# Fitting a minibinder to a helical face of a RusA family nuclease

The starting design was a 64-residue minibinder that laid its β-strands and their connecting loops across a mostly helical face of the target, a RusA family crossover junction endodeoxyribonuclease from an unclassified Brevibacillus. All structures and binding effects here are model predictions, so experiments might show something different.

Target sequence: MTKDSAAKKFLFSIDPMGAVRTTRRQQYVDERAIRYRDYKLIIAHSALDQMRGTAKLTTALALKIVFIMPIPASWSKKKRWDALDKPHTSTPDLDNLIKGCTDALNKVVWLDDKQIVSVEATKVYGFEPRIELYVTELRGQTG

Starting binder sequence: MKNEEFYLLALPDENGEWRLMPRFSTDGKLLGRIRRPLSALSKYEILEEYDLGEEVSYRVRRKQ

Predicted starting complex, target first:
């Protein structure tokens, strides 16, 4: 029995945010740290609701993640339309986006992020900022 | 109001005291940040409890 399961899809309607390294004290006083904690909690609670009736995943996992980044409202109408679906090449870095998303889902979708053995991720501009996450359980021997 | 379900978050404040804090709708939207003593949880029927490590989330609805 080596067949991978069908991917589970999660949708988080939120402006994607990169992980913020903080001390415990900063989580209570630093505005960016507070926003990051709230960001993770919003994702976690959305995922809890999407996981209802489903046990947390305990297998090795492959992830596909698409970060739909907001197009700045200050840009002209033409510039915003030209940006749609184009690669997003500004801050935050993609690796920080991945860390923020996966940190939020520990103990919610899976037990521990050590289960994640591969990640495919992209970030692009879009009019509706969001995270699209596809989680595939890997249940066979790897070759 | 009807028996709407939502989430209540229990977490330590800056002094280490456990408080009942942000409320979340069932689709994960943040509904407020009012800090309350943990005893306020008694106003709610606890449907599910989730250990998130440093926080605990309760899926609840109001008691009648």
């Amino acid at each position: 029995m080596t067949k991978d399961s069908a991917a589970k899809k999660f949708l988080f309607s939120i402006d994607p945010m990169g992980a913020v390294r903080t001390t415990r004290r900063q989580q209570y006083v630093d505005e960016r740290a507070i926003r990051y904690r709230d960001y993770k909690l919003i994702i976690a609670h959305s995922a809890l609701d999407q996981m209802r009736g489903t046990a947390k995943l305990t297998t090795a996992l492959a992830l596909k993640i698409v970060f739909i980044m907001p197009i700045p409202a200050s840009w002209s109408k033409k510039k915003r339309w030209d940006a749609l679906d184009k690669p997003h090449t500004s801050t935050p870095d993609l690796d920080n986006l991945i860390k923020g998303c996966t940190d939020a889902l520990n103990k919610v979708v899976w037990l521990d992020d050590k289960q994640i053995v591969s990640v495919e991720a992209t970030k692009v501009y879009g009019f509706e900022p969001r995270i699209e996450l596809y989680v595939t359980e890997l249940r066979g021997q790897t070759g | 109001m009807k028996n709407e379900e939502f989430y209540l978050l229990a977490l330590p404040d800056e002094n280490g005291e456990w408080r009942l804090m942000p409320r979340f709708s069932t689709d994960g939207k943040l509904l407020g940040r009012i800090r309350r003593p943990l005893s306020a949880l008694s106003k709610y029927e606890i449907l599910e409890e989730y250990d998130l490590g440093e926080e605990v989330s309760y899926r609840v609805r109001r008691k009648q």

In the middle of the interface, binder residues Y7, L9, F24 and Y50 covered target L41, I42, H45 and L48, while binder S57 hydrogen-bonded to target H45. Off to one side, binder P12, D13 and E14 met target Y28. Salt bridges to target R24, R37, D38, D49 and R52 surrounded these contacts.

Each step changed the working design, meaning the best one up to that point, and was compared with it. Below, residues belong to the binder unless marked as the target's.

## The loops and the charged rim

Step 1 made the change T26A, at a loop threonine that only grazed target D49. The variant ranked about the same and was not kept. Alanine grazed the same residue, suggesting that the threonine hydroxyl contributed little.

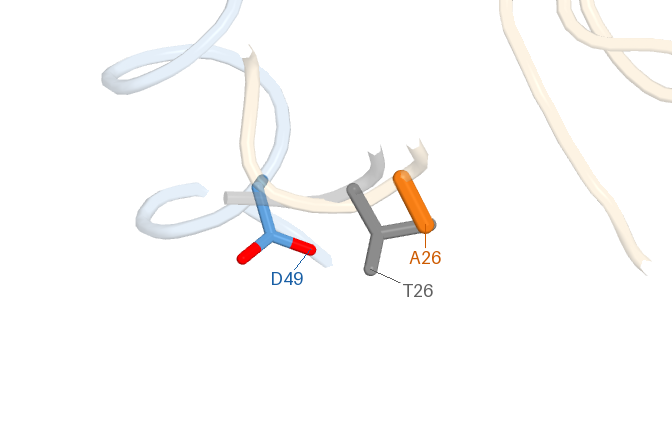
T26A beside target D49, with the old side chain in gray, the new one in orange and target residues in blue. Each close-up shows one of several predicted models, with close polar atoms joined by dashes; only those that persist from model to model count as bonds in the text.

Step 2 tried N15D in a loop, where the asparagine had no lasting contact with the target. Predicted binding was essentially unchanged, and N15 stayed. The aspartate found no partner either, so its charge was probably too distant to matter.

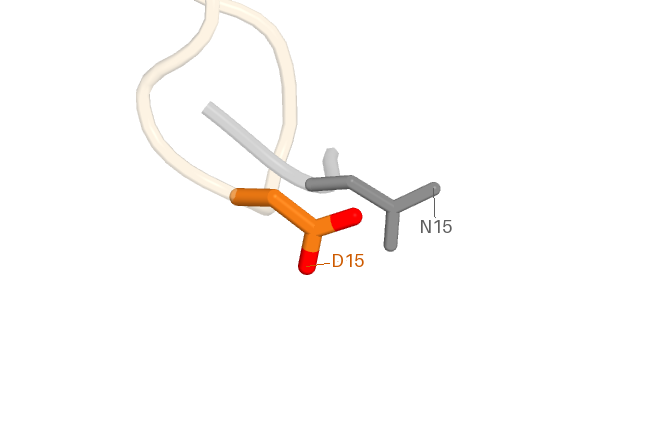
N15D, with no target residue near enough to be drawn.

In step 3, D27E lengthened an acidic loop residue that brushed target S46 and D49. The ranking hardly moved, and the change was dropped. Glutamate brushed only target S46, and the extra methylene apparently reached nothing useful.

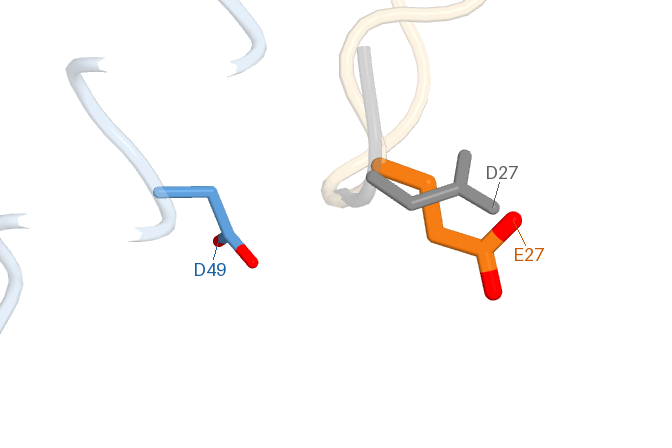
D27E shown with target D49.

Step 4 introduced R33K on strand 3, where arginine formed a salt bridge with target D38. The two designs were about level by the score, so R33 remained. Lysine made the same bridge, which suggested that either positive group could serve.

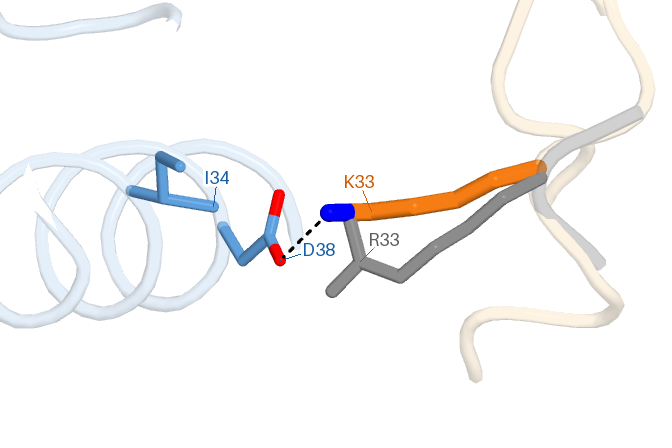
R33K with target I34 and D38.

## Around target H45 and L48

Step 5 paired D13N with Y50F. The backbone of D13 had hydrogen-bonded to target Y28, and Y50 rested on target L48. Predicted binding stayed much the same, and neither change was kept. F50 still covered target L48, whereas N13 only skimmed target Y28 and R59 lost its salt bridge to target D49. The ring at position 50 seemed to matter more than its hydroxyl.

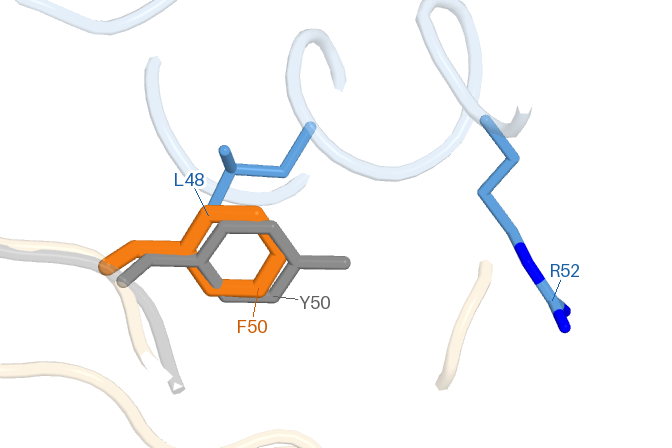
Y50F next to target L48 and R52.

Step 6 combined D27S with Y50F, altering the light contact with target S46 and D49 and the ring on target L48. This also ranked alongside the starting design, which remained the working design. S27 grazed target S46, F50 kept its packing, and the bridge from R59 to target D49 vanished again. That bridge was probably worth little, as is common for ion pairs exposed to water.

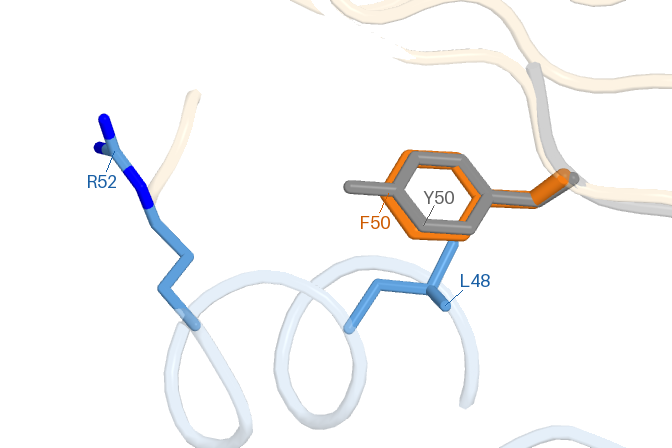
Y50F in this variant, with target L48 and R52.

Step 7 brought together Y7T, G28M and R33P. Y7 lay against target H45 and L48, G28 sat just within reach of target I42, H45 and S46, and R33 paired with target D38. The variant ranked far lower and was discarded. It could not be placed reliably on the target. Removing a ring, crowding a glycine site and putting proline in a strand were all plausible causes, and this step could not separate them.

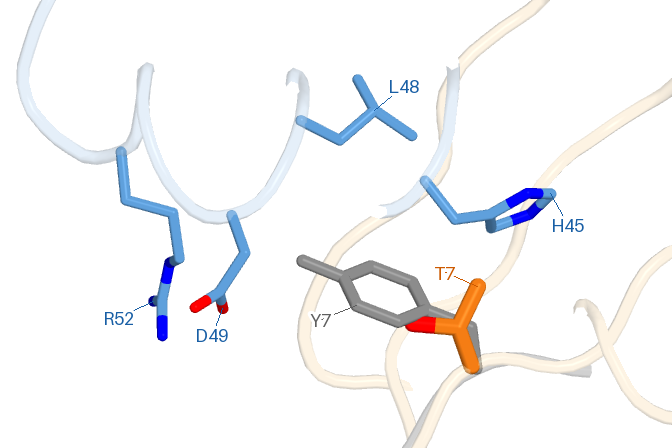
Y7T laid onto the earlier design's pose, with target H45, L48, D49 and R52.

Step 8 applied Y7F, G28N and D51E, revisiting the two positions near target H45 and adding an aspartate at the fringe of target K56 and K107. Predicted binding was far weaker, so all three were left behind. Again no dependable binding arrangement emerged. Because Y7F and D51E were chemically mild, suspicion fell on replacing glycine, which fits tight spaces and unusual backbone angles, though that change was not tested alone.

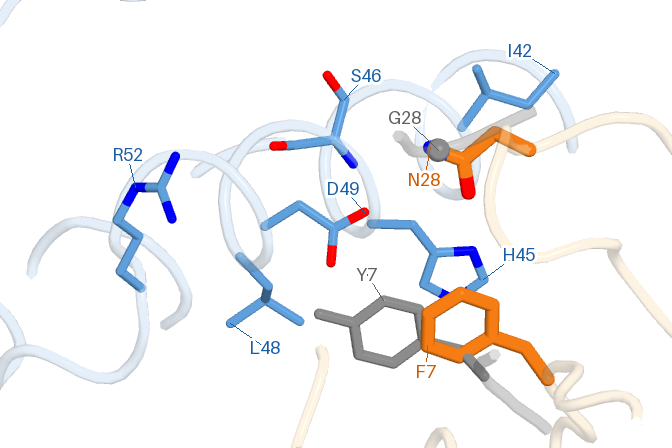
Y7F and G28N with target I42, H45, S46, L48, D49 and R52.

## Strand 1 and the loop beside target Y28

Step 9 made the change E14I, at a loop glutamate lying against target Y28. This variant was predicted to bind more tightly and became the working design. Isoleucine lay against the same ring, and E54 lost its salt bridge to target R24. A branched hydrocarbon probably suited the aromatic surface better than a carboxylate, which prefers to stay hydrated.

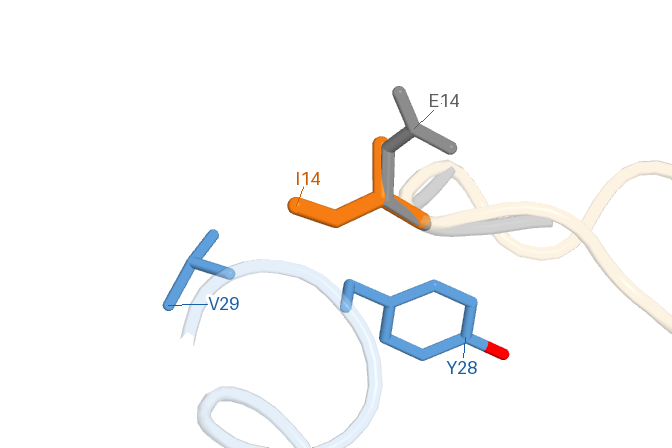
E14I beside target Y28 and V29.

Step 10 tested Y7M. In the working design, the tyrosine spanned target H45, L48 and D49 and hydrogen-bonded to that aspartate. Methionine was inferior by the score, so Y7 stayed. M7 held on to target H45 alone, and the bridge from R59 to target D49 was lost. A slim, flexible chain apparently could not replace the broad ring and its polar tip.

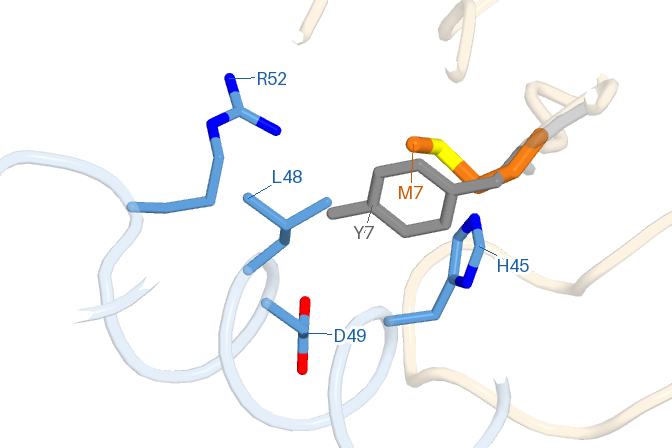
Y7M with target H45, L48, D49 and R52.

## The sheet and loops over target L41 and I42

Step 11 combined P22F, R33K and L52M. P22 on strand 2 had no consistent target contact, R33 bridged to target D38, and L52 only brushed target H45, K107 and V108. The combination ranked higher, and all three changes were carried forward.

F22 now lay on target R37 and L41, and M52 settled against target H45 and V108. K33 kept the bridge, although near the like charge of target R37. Elsewhere, L9 gained packing with target H45 and M21 with target Y28, and D51 formed a backbone hydrogen bond to target K56. The polar links from Y7 and R59 to target D49 disappeared, as did that from D13 to target Y28. Since R33K alone had been neutral, added nonpolar contact at position 22, 52 or both was the likelier explanation.

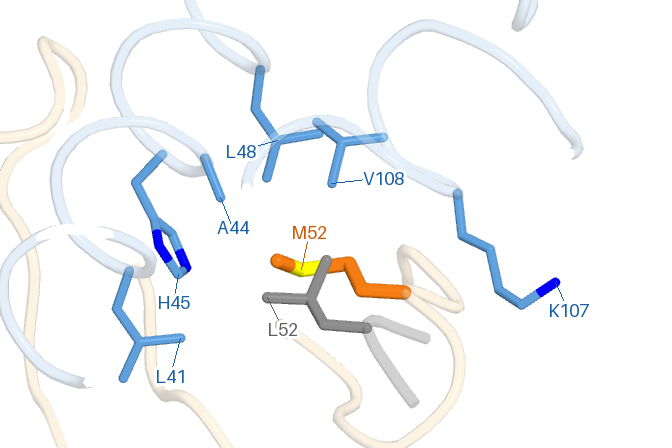
L52M among target L41, A44, H45, L48, K107 and V108.

In step 12, F24R replaced the strand 2 ring that covered target L41, I42 and H45. The variant was predicted to bind far more weakly, and F24 was retained. No trustworthy placement was found. Arginine presumably both removed central packing and brought a charge to a largely nonpolar patch.

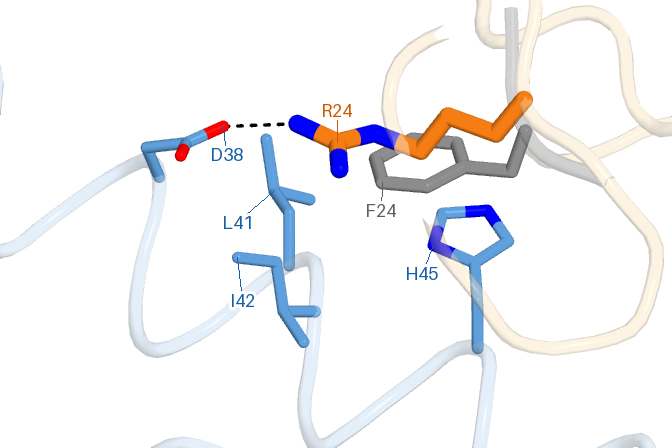
F24R with target D38, L41, I42 and H45.

Step 13 made two loop changes, G28D and L30F. The glycine lightly contacted target I42, H45 and S46, and the leucine leaned on target I42. The pair ranked far lower and was dropped. D28 pressed against target S46, F30 stayed on target I42, and M21 left target Y28. These contacts did not explain so large a fall. Every replacement of G28 had coincided with one, however, hinting that the loop needed glycine, although other changes were always present.

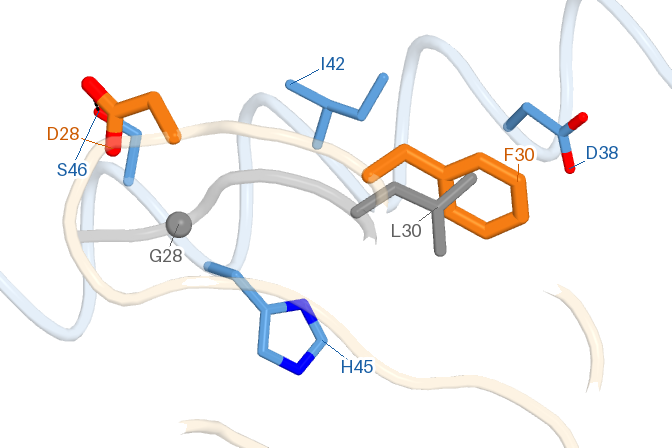
G28D and L30F with target D38, I42, H45 and S46.

Step 14 tried L11M on strand 1, where leucine just reached target Y28. Predicted binding was stronger, and M11 joined the working design. Methionine made glancing contacts with target Q27, Y28, R37 and L41, while K33 lost its bridge to target D38. The longer, more flexible chain may have fitted the gap better, but such light contacts gave only a partial explanation.

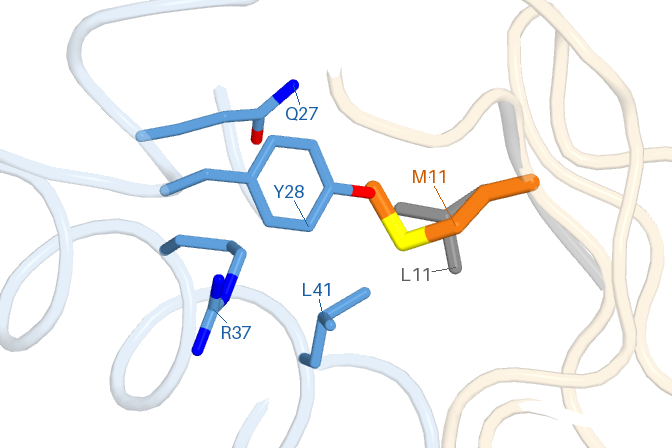
L11M with target Q27, Y28, R37 and L41.

## The strands on either side of target H45

Step 15 introduced Y50P, M52F and S57T. Y50 covered target L48, M52 rested on target V108, and S57 both touched and hydrogen-bonded to target H45. By the score this variant was far inferior, and it was set aside. Its position on the target was too uncertain to assign contacts. Proline, which removed the ring and a backbone NH from strand 4, was a natural suspect, but extra bulk at 52 or 57 could also have interfered.

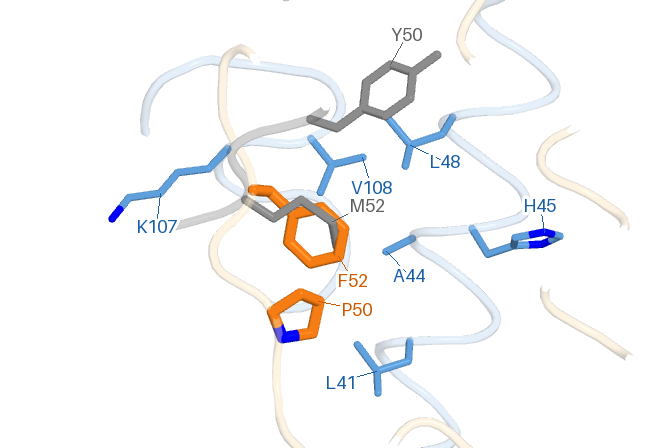
M52F and Y50P with target L41, A44, H45, L48, K107 and V108.

Step 16 paired L9Q with D13E. L9 sat on target L41 and H45, whereas D13 only skimmed target R24 and Y28. Predicted binding came out far weaker, leaving the working design as it was. Q9 occupied the same patch, E13 grazed target Y28, and M21 lost its packing on that ring. Burying a polar amide in place of leucine was the likely cost, though D13E could not be cleared. A side chain can keep its neighbors and still be a poor chemical match for them.

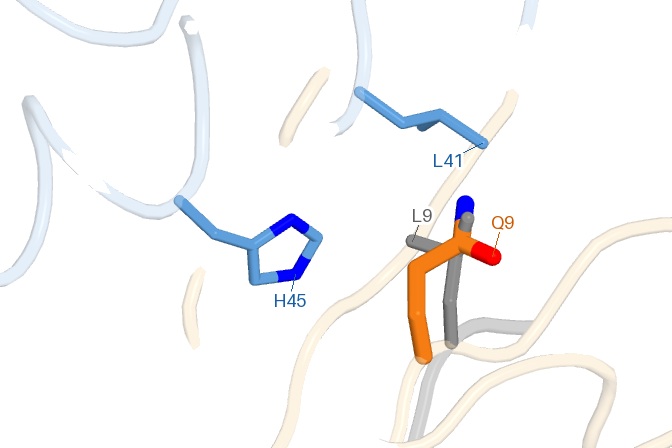
L9Q against target L41 and H45.

## The edges at target D38, D49 and R52

Step 17 combined D27H and L30I. At this point D27 had only faint contact with target S46 and D49, as did L30 with target D38 and I42. The variant was superior by the score and became the working design. H27 hydrogen-bonded to target D49, and I30 sat firmly on target D38 and I42. K33 regained its bridge to target D38 and M52 its contact with target H45, while M21 slipped off target Y28. Since serine at 27 had brought no gain alongside Y50F, merely removing the acid seemed insufficient. The new hydrogen bond, the closer packing or both may have helped.

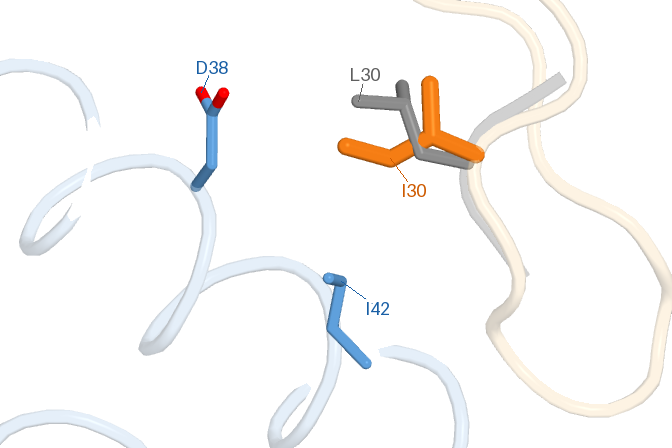
L30I beside target D38 and I42.

Step 18 tested R59M on strand 5, where arginine lay against the similarly charged target R52. The ranking was about the same, so R59 stayed. Methionine made no persistent target contact, and any relief from repulsion may have been offset by lost packing.

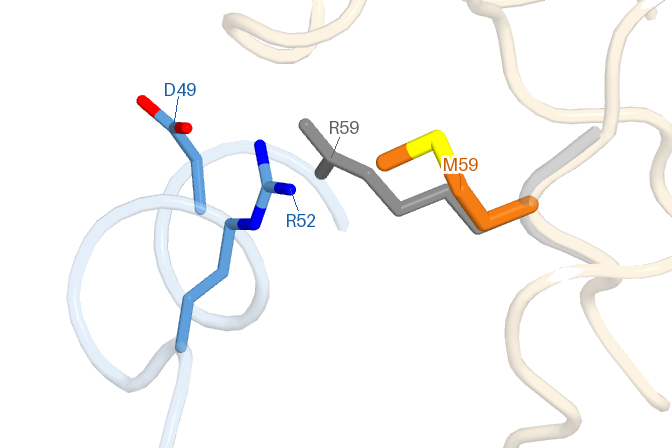
R59M with target D49 and R52.

## The whole interface

The best design overall came from step 17 and carried L11M, E14I, P22F, D27H, L30I, R33K and L52M. It ranked far higher than the start, and its interface was predicted with confidence.

Final binder sequence: MKNEEFYLLAMPDINGEWRLMFRFSTHGKILGKIRRPLSALSKYEILEEYDMGEEVSYRVRRKQ

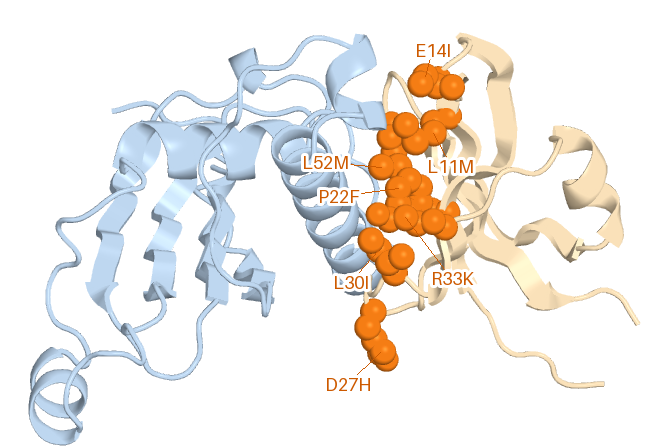
The final complex, with the target in pale blue, the binder in pale orange and side chains that differ from the start as orange spheres.

The predictions favored broad nonpolar coverage of target L41, I42, H45 and L48, carried by aromatic rings at binder positions 7, 24 and 50 and leucine at 9. Single changes supported Y7 and F24 most directly, while position 50 accepted tyrosine or phenylalanine. Beside target Y28, the hydrophobic I14 and M11 each improved predicted binding. F22, I30 and M52 extended the packing toward target R37, D38 and V108, respectively, although each arrived with other changes.

Among polar contacts, the favored design kept a small hydrogen-bonding serine at 57 for target H45, histidine at 27 for target D49 and a positive residue at 33 for target D38. Individual salt bridges seemed less important, since several disappeared in steps that ranked higher.

The predictions argued against a charge at 24 or losing the ring at 7. On the less certain evidence of combined changes, they also favored keeping glycine at 28, keeping polar groups out of position 9 and avoiding new prolines in the contacting strands.